User: What chemical problem does a nanobody face on the bacterial low molecular weight protein arginine phosphatase?

Expert: The site is mostly loops, mixing polar, charged and oily groups. A binder has to fit that uneven surface and compensate for the water it strips away. Every structure and binding effect discussed here is computed, not measured.

User: These are the sequences, each numbered sequentially rather than by an antibody scheme.

Target: MKKYLFVCTGNTCRSPMAEAILKKILKSDEVRSAGLNAFPGIPTSHKTVEVLKEIEIEFEGRSQRLNDELVEWADLIICMENWQKEEAMSRFTNSNEKILTIGEWCGKKYLEIGDPVGEDIEGYRIVRDKLLDAIKLGIAQLNF

Starting nanobody: EVQLVESGGGLVQAGGSLRLSCVASGIISDGNILAWYRQPPGNERDWVATIEGSVTYYADSVKGRFTVSRDNAKNTLYLQMNSLEPEDTATYYCWDAYGEIWGQGTLVTVSS

Each step is compared with the working design, the best so far. Does N to D at position 32 make the binder stick better?

Expert: No, predicted binding gets worse. The mutation adds a negative charge to CDR1, but neither version settles into a reliable position on the target, so contacts cannot explain the loss. The starting sequence remains the working design.

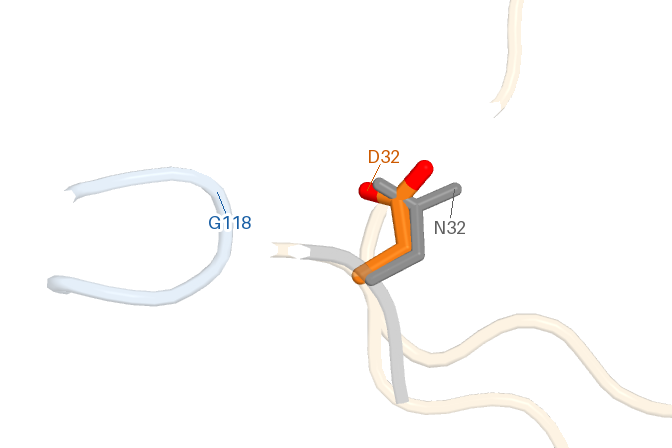
N to D at position 32 with target G118, showing the old side chain in gray, the new one in orange and the target in blue. Each close-up shows one of several predicted models, with close polar atoms joined by dashes; a bond that most other predictions lack is treated as absent in the text.

User: How does E to R at position 100 alter the interaction?

Expert: The predicted interaction is enhanced. The previously uncertain binder now takes a defined pose, with R100 in CDR3 resting against target T9. Arginine's reach or its opposite charge may be responsible. R100 joins the working design.

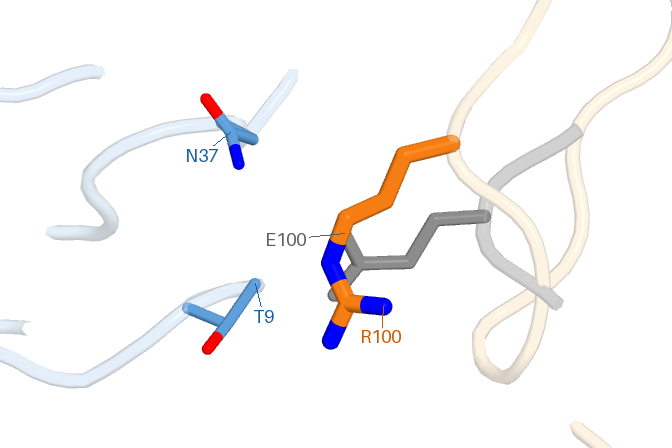
E to R at position 100, with target T9 and N37.

User: Is the binder improved by G to I at position 31?

Expert: It appears not; modelled binding worsens sharply. G31 in CDR1 makes a backbone-to-backbone hydrogen bond with target G118, while the isoleucine variant has no dependable pose. A branched, oily side chain probably suits this polar spot poorly. G31 stays.

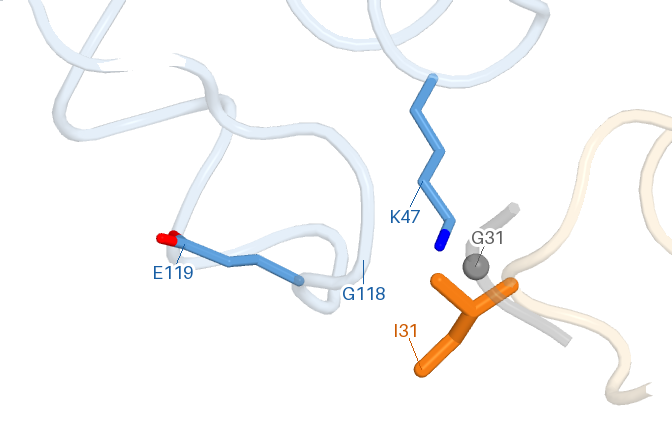
G to I at position 31, with target K47, G118 and E119.

User: Do G to L at position 31 and N to V at position 32 strengthen binding?

Expert: No, the pair is predicted to bind much worse and is dropped. G31 had its bond to target G118, and N32 grazed target V117; now the pose is uncertain. Leucine may share isoleucine's problem, though valine could also contribute.

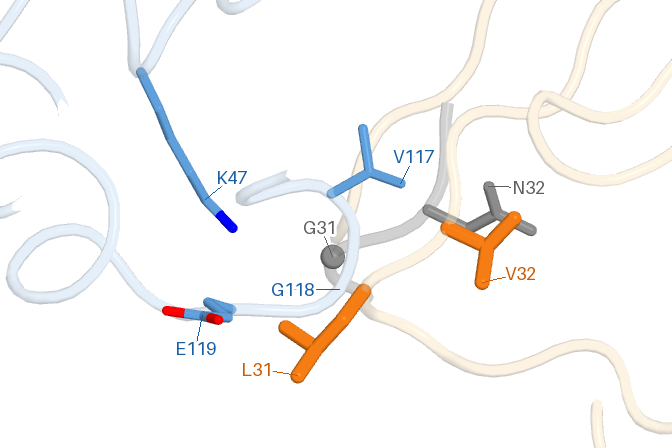
G to L at position 31 and N to V at position 32, with target K47, V117, G118 and E119.

User: What does A to W at position 97 do to the interaction?

Expert: It greatly diminishes it in the model. A97 in CDR3 only brushes target V117, and with tryptophan no clear pose emerges. The large, rigid ring probably cannot fit among these loops. Alanine stays.

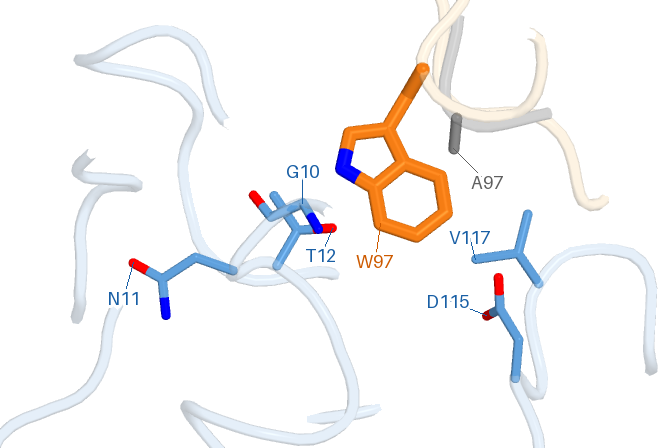
A to W at position 97, with target G10, N11, T12, D115 and V117.

User: Is the binder improved by G to K at position 31 with A to D at position 35?

Expert: It appears not; expected binding falls steeply, and neither is kept. G31 bonded to target G118, A35 had no lasting target contact, and the variant cannot be placed reliably. Lysine might repel target K47, or aspartate might disturb the nanobody's fold; this step cannot separate the two.

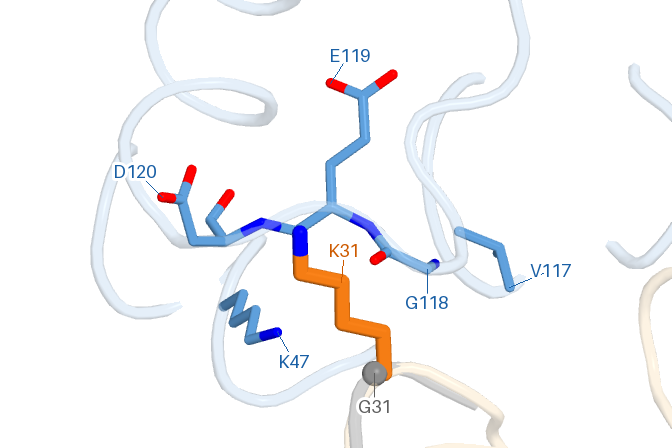
G to K at position 31, laid onto the earlier design's pose, with target K47, V117, G118, E119 and D120.

User: Does A to E at position 97 make the binder stick better?

Expert: Yes, predicted binding improves greatly. Where alanine only brushed target V117, glutamate hydrogen-bonds to target T12. Binder W95 also shifts from target I42 to F39. A flexible side chain with a hydrogen-bond acceptor seems to supply what tryptophan's bulk could not. E97 is carried forward.

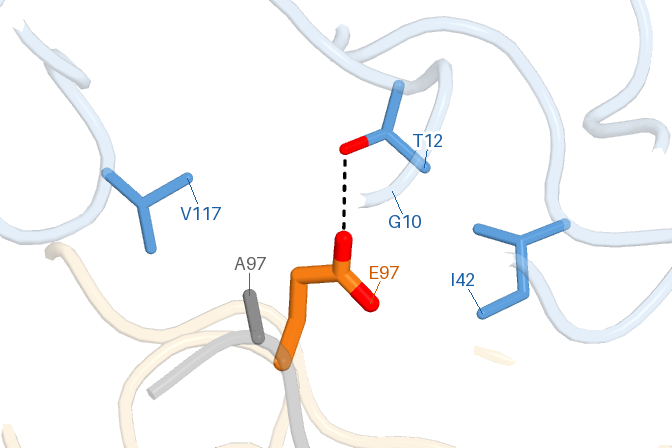
A to E at position 97, with target G10, T12, I42 and V117.

User: How does R to T at position 100 alter the interaction?

Expert: The computed interaction is much diminished. In the working design, R100 lies against target T9 and hydrogen-bonds to the backbone of target N37. With threonine, the pose becomes uncertain, probably because it is too short to do both jobs. R100 stays.

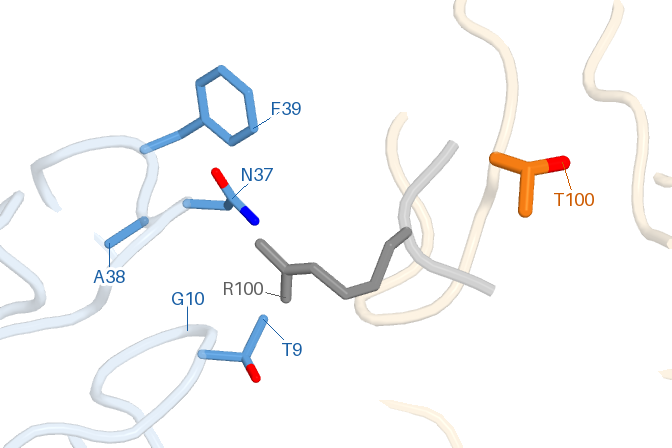
R to T at position 100, laid onto the earlier design's pose, with target T9, G10, N37, A38 and F39.

User: Is the binder improved by E to Y at position 52?

Expert: It appears not; predicted binding is far weaker. E52 in CDR2 nestles against target S45 and H46, hydrogen-bonding to S45 and the H46 backbone. The tyrosine variant has no settled pose, suggesting that a bulky phenol cannot replace that carboxylate. E52 is retained.

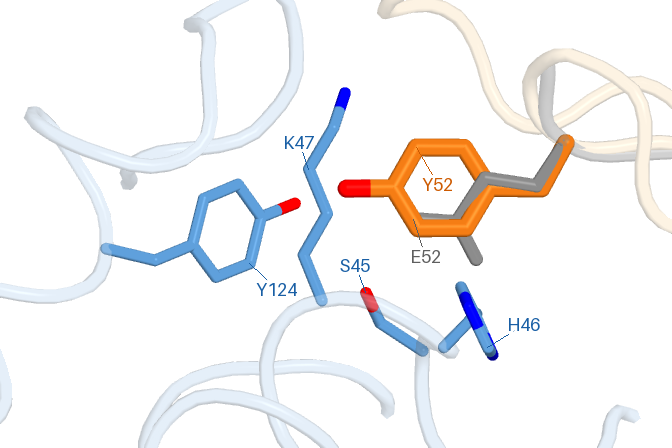
E to Y at position 52, laid onto the earlier design's pose, with target S45, H46, K47 and Y124.

User: Do G to N at position 31 and Y to H at position 57 strengthen binding?

Expert: Yes, modelled binding improves, and both are kept. In place of glycine's backbone bond, N31 hydrogen-bonds to target K47 and the G118 backbone, and sits against G118 and E119. H57 in CDR2 rests on target P43 as tyrosine did, and binder T50 now meets P43 too. Asparagine's compact amide plausibly suits this polar spot, but neither mutation is tested alone.

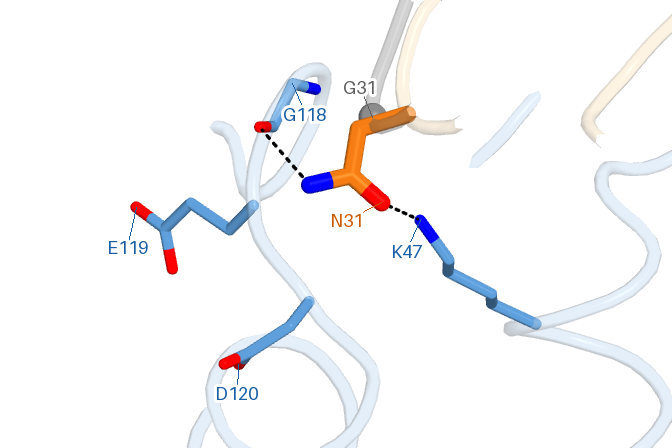
G to N at position 31, with target K47, G118, E119 and D120.

User: What does N to D at position 32 do in this working design?

Expert: It greatly diminishes the predicted interaction. N32 has no persistent target contact, and D32 only skims target G118, so contacts say little. The charge may be unwelcome near target E119 and D120, or may reshape CDR1. N32 stays.

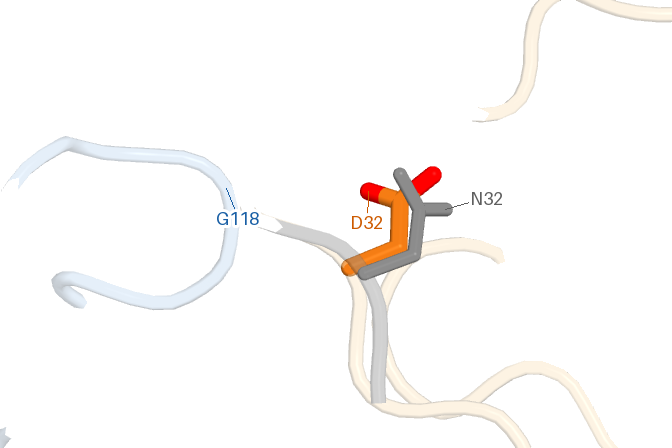
N to D at position 32, with target G118.

User: Is the binder improved by N to D at position 31 with S to D at position 54?

Expert: It appears not; computed binding worsens, and both are dropped. D31 forms a salt bridge and a backbone hydrogen bond with target K47 and still touches G118 and E119, but loses asparagine's bond to the G118 backbone. Position 54 in CDR2 makes no steady contact either way. Extra negative charge near an acidic loop may outweigh the salt bridge, though either mutation could be responsible.

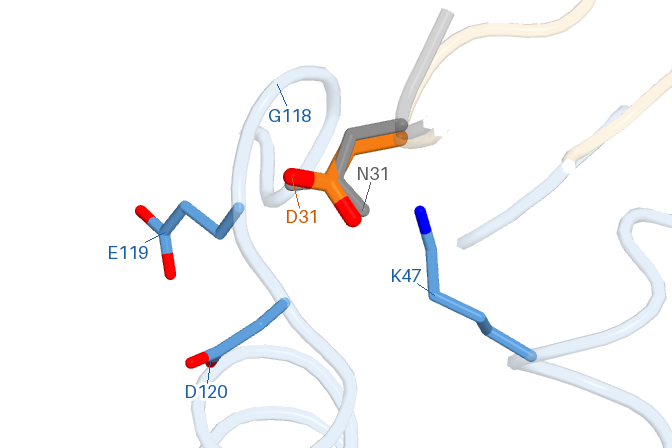
N to D at position 31, with target K47, G118, E119 and D120.

User: Does T to V at position 50 make the binder stick better?

Expert: No, it is expected to bind much worse. Both residues lie against target P43, so contacts do not explain the drop. Valine has threonine's shape without its hydroxyl, which may help organize CDR2. T50 stays.

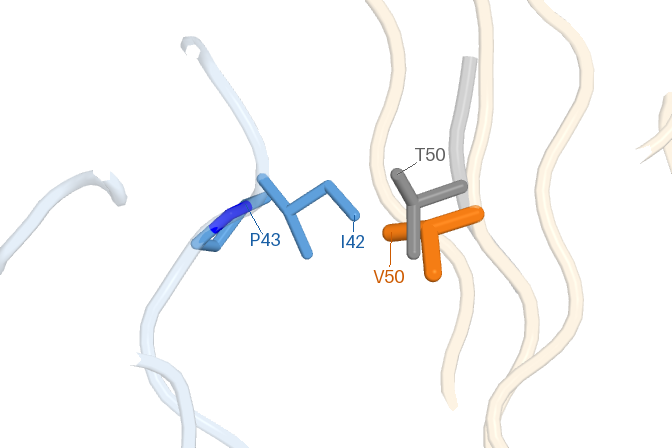
T to V at position 50, with target I42 and P43.

User: How do Y to K at position 98 and G to N at position 99 alter the interaction?

Expert: The predicted interaction is enhanced, and both CDR3 mutations are carried forward. Y98 covered target V117 and G118, whereas K98 touches only V117; position 99 stays out of steady contact. Binder N31 now uses its own backbone to bond with target K47 and G118, replacing its earlier G118 bond. Removing the ring may let CDR1 settle, and lysine may suit the nearby acidic loop, but credit belongs to the pair.

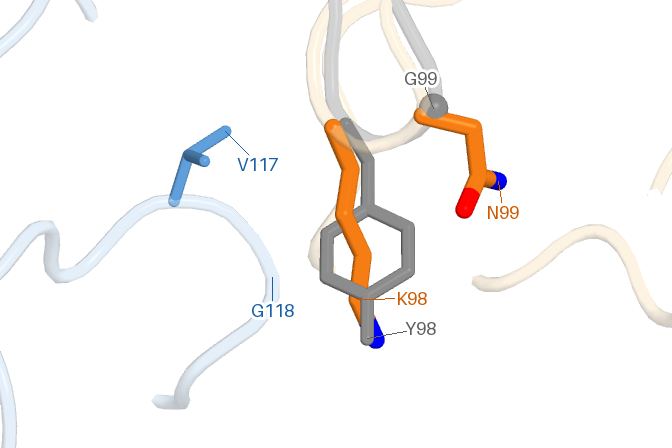
Y to K at position 98 and G to N at position 99, with target V117 and G118.

User: Is the binder improved by E to P at position 52?

Expert: It appears not; modelled binding drops heavily. E52 by now adds a salt bridge with target K47 to its S45 and H46 bonds. Proline offers no such side-chain bonds and may distort the backbone, and the pose becomes unreliable. E52 stays.

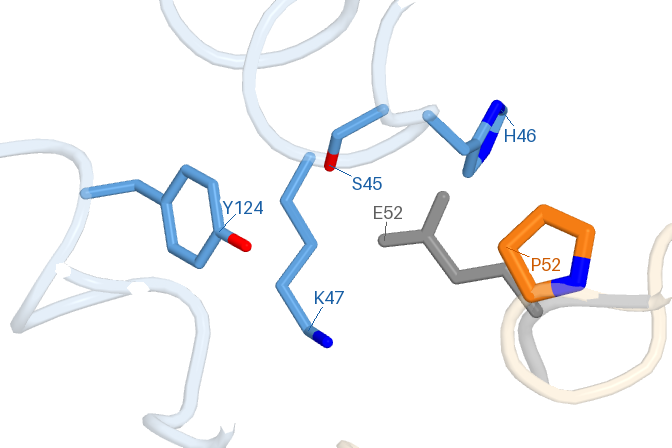
E to P at position 52, laid onto the earlier design's pose, with target S45, H46, K47 and Y124.

User: Do I to Y at position 33 and E to D at position 52 strengthen binding?

Expert: No, predicted binding is far worse, so neither is kept. I33 in CDR1 touched target S45; tyrosine also reaches T12 and I42 and hydrogen-bonds to the P43 backbone, while binder E97 presses closer to T12. But the shorter D52 holds only target H46, losing S45 and K47, and binder N31 loses its backbone bonds and its E119 contact. The new contacts apparently cannot repay that disruption, whichever mutation causes it.

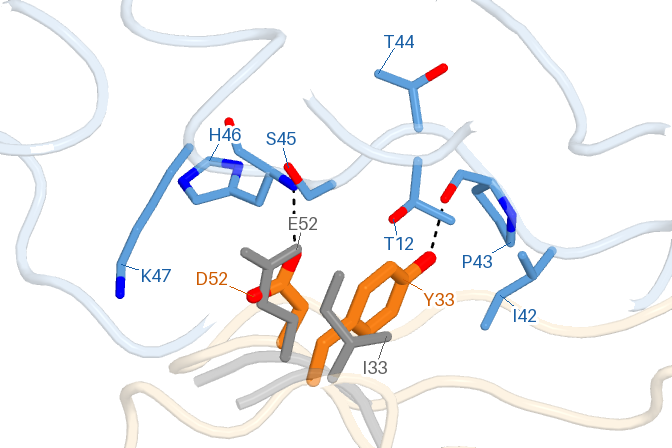
I to Y at position 33 and E to D at position 52, with target T12, I42, P43, T44, S45, H46 and K47.

User: What does T to W at position 50 do to the interaction?

Expert: It greatly diminishes it in the prediction. T50 fits against target P43, whereas the tryptophan variant has no trustworthy pose. Crowding is likely, and together with valine this suggests that both small size and the hydroxyl matter. T50 remains.

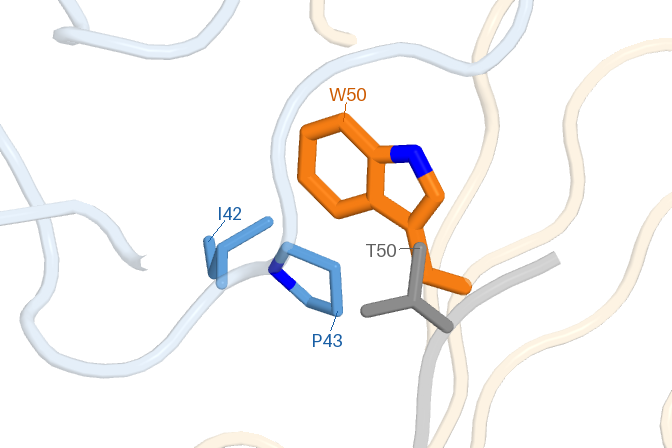
T to W at position 50, with target I42 and P43.

User: Which design comes out best overall?

Expert: The one carrying N31, H57, E97, K98, N99 and R100. It is predicted to bind far better than the start, with a confidently modelled interface.

Final nanobody: EVQLVESGGGLVQAGGSLRLSCVASGIISDNNILAWYRQPPGNERDWVATIEGSVTHYADSVKGRFTVSRDNAKNTLYLQMNSLEPEDTATYYCWDEKNRIWGQGTLVTVSS

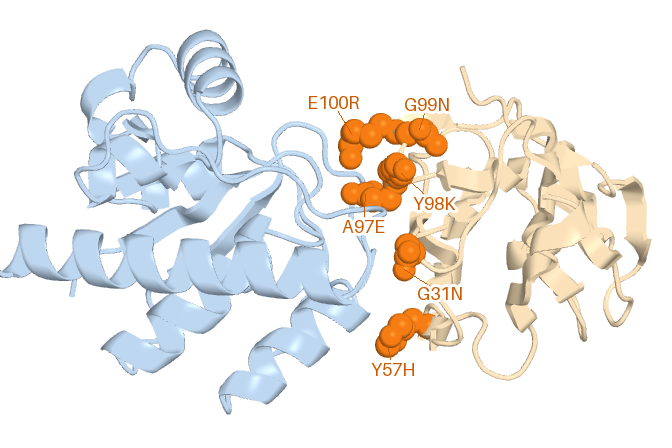
The whole final complex, with the target pale blue, the binder pale orange and side chains that differ from the start as orange spheres.

User: What does this target want from a binder?

Expert: The predictions favor polar side chains with the right reach. On the binder, that means glutamate at 97 for target T12, arginine at 100 for target T9 and the N37 backbone, and glutamate at 52 for target S45, H46 and K47. They also favor threonine at 50 beside target P43, and a compact amide at 31 between target K47 and G118, although N31, like H57, K98 and N99, arrives as part of a pair.

Binder framework aromatics Y37, W47, W95 and W102 cover the target's F39 to P43 stretch, but their importance is untested.

The predictions disfavor oily residues at 31, aspartate at 32, tryptophan at 97, valine or tryptophan at 50, and the replacements tried for E52 and R100. Added contacts, even a salt bridge, do not guarantee better predicted binding when existing hydrogen bonds are lost.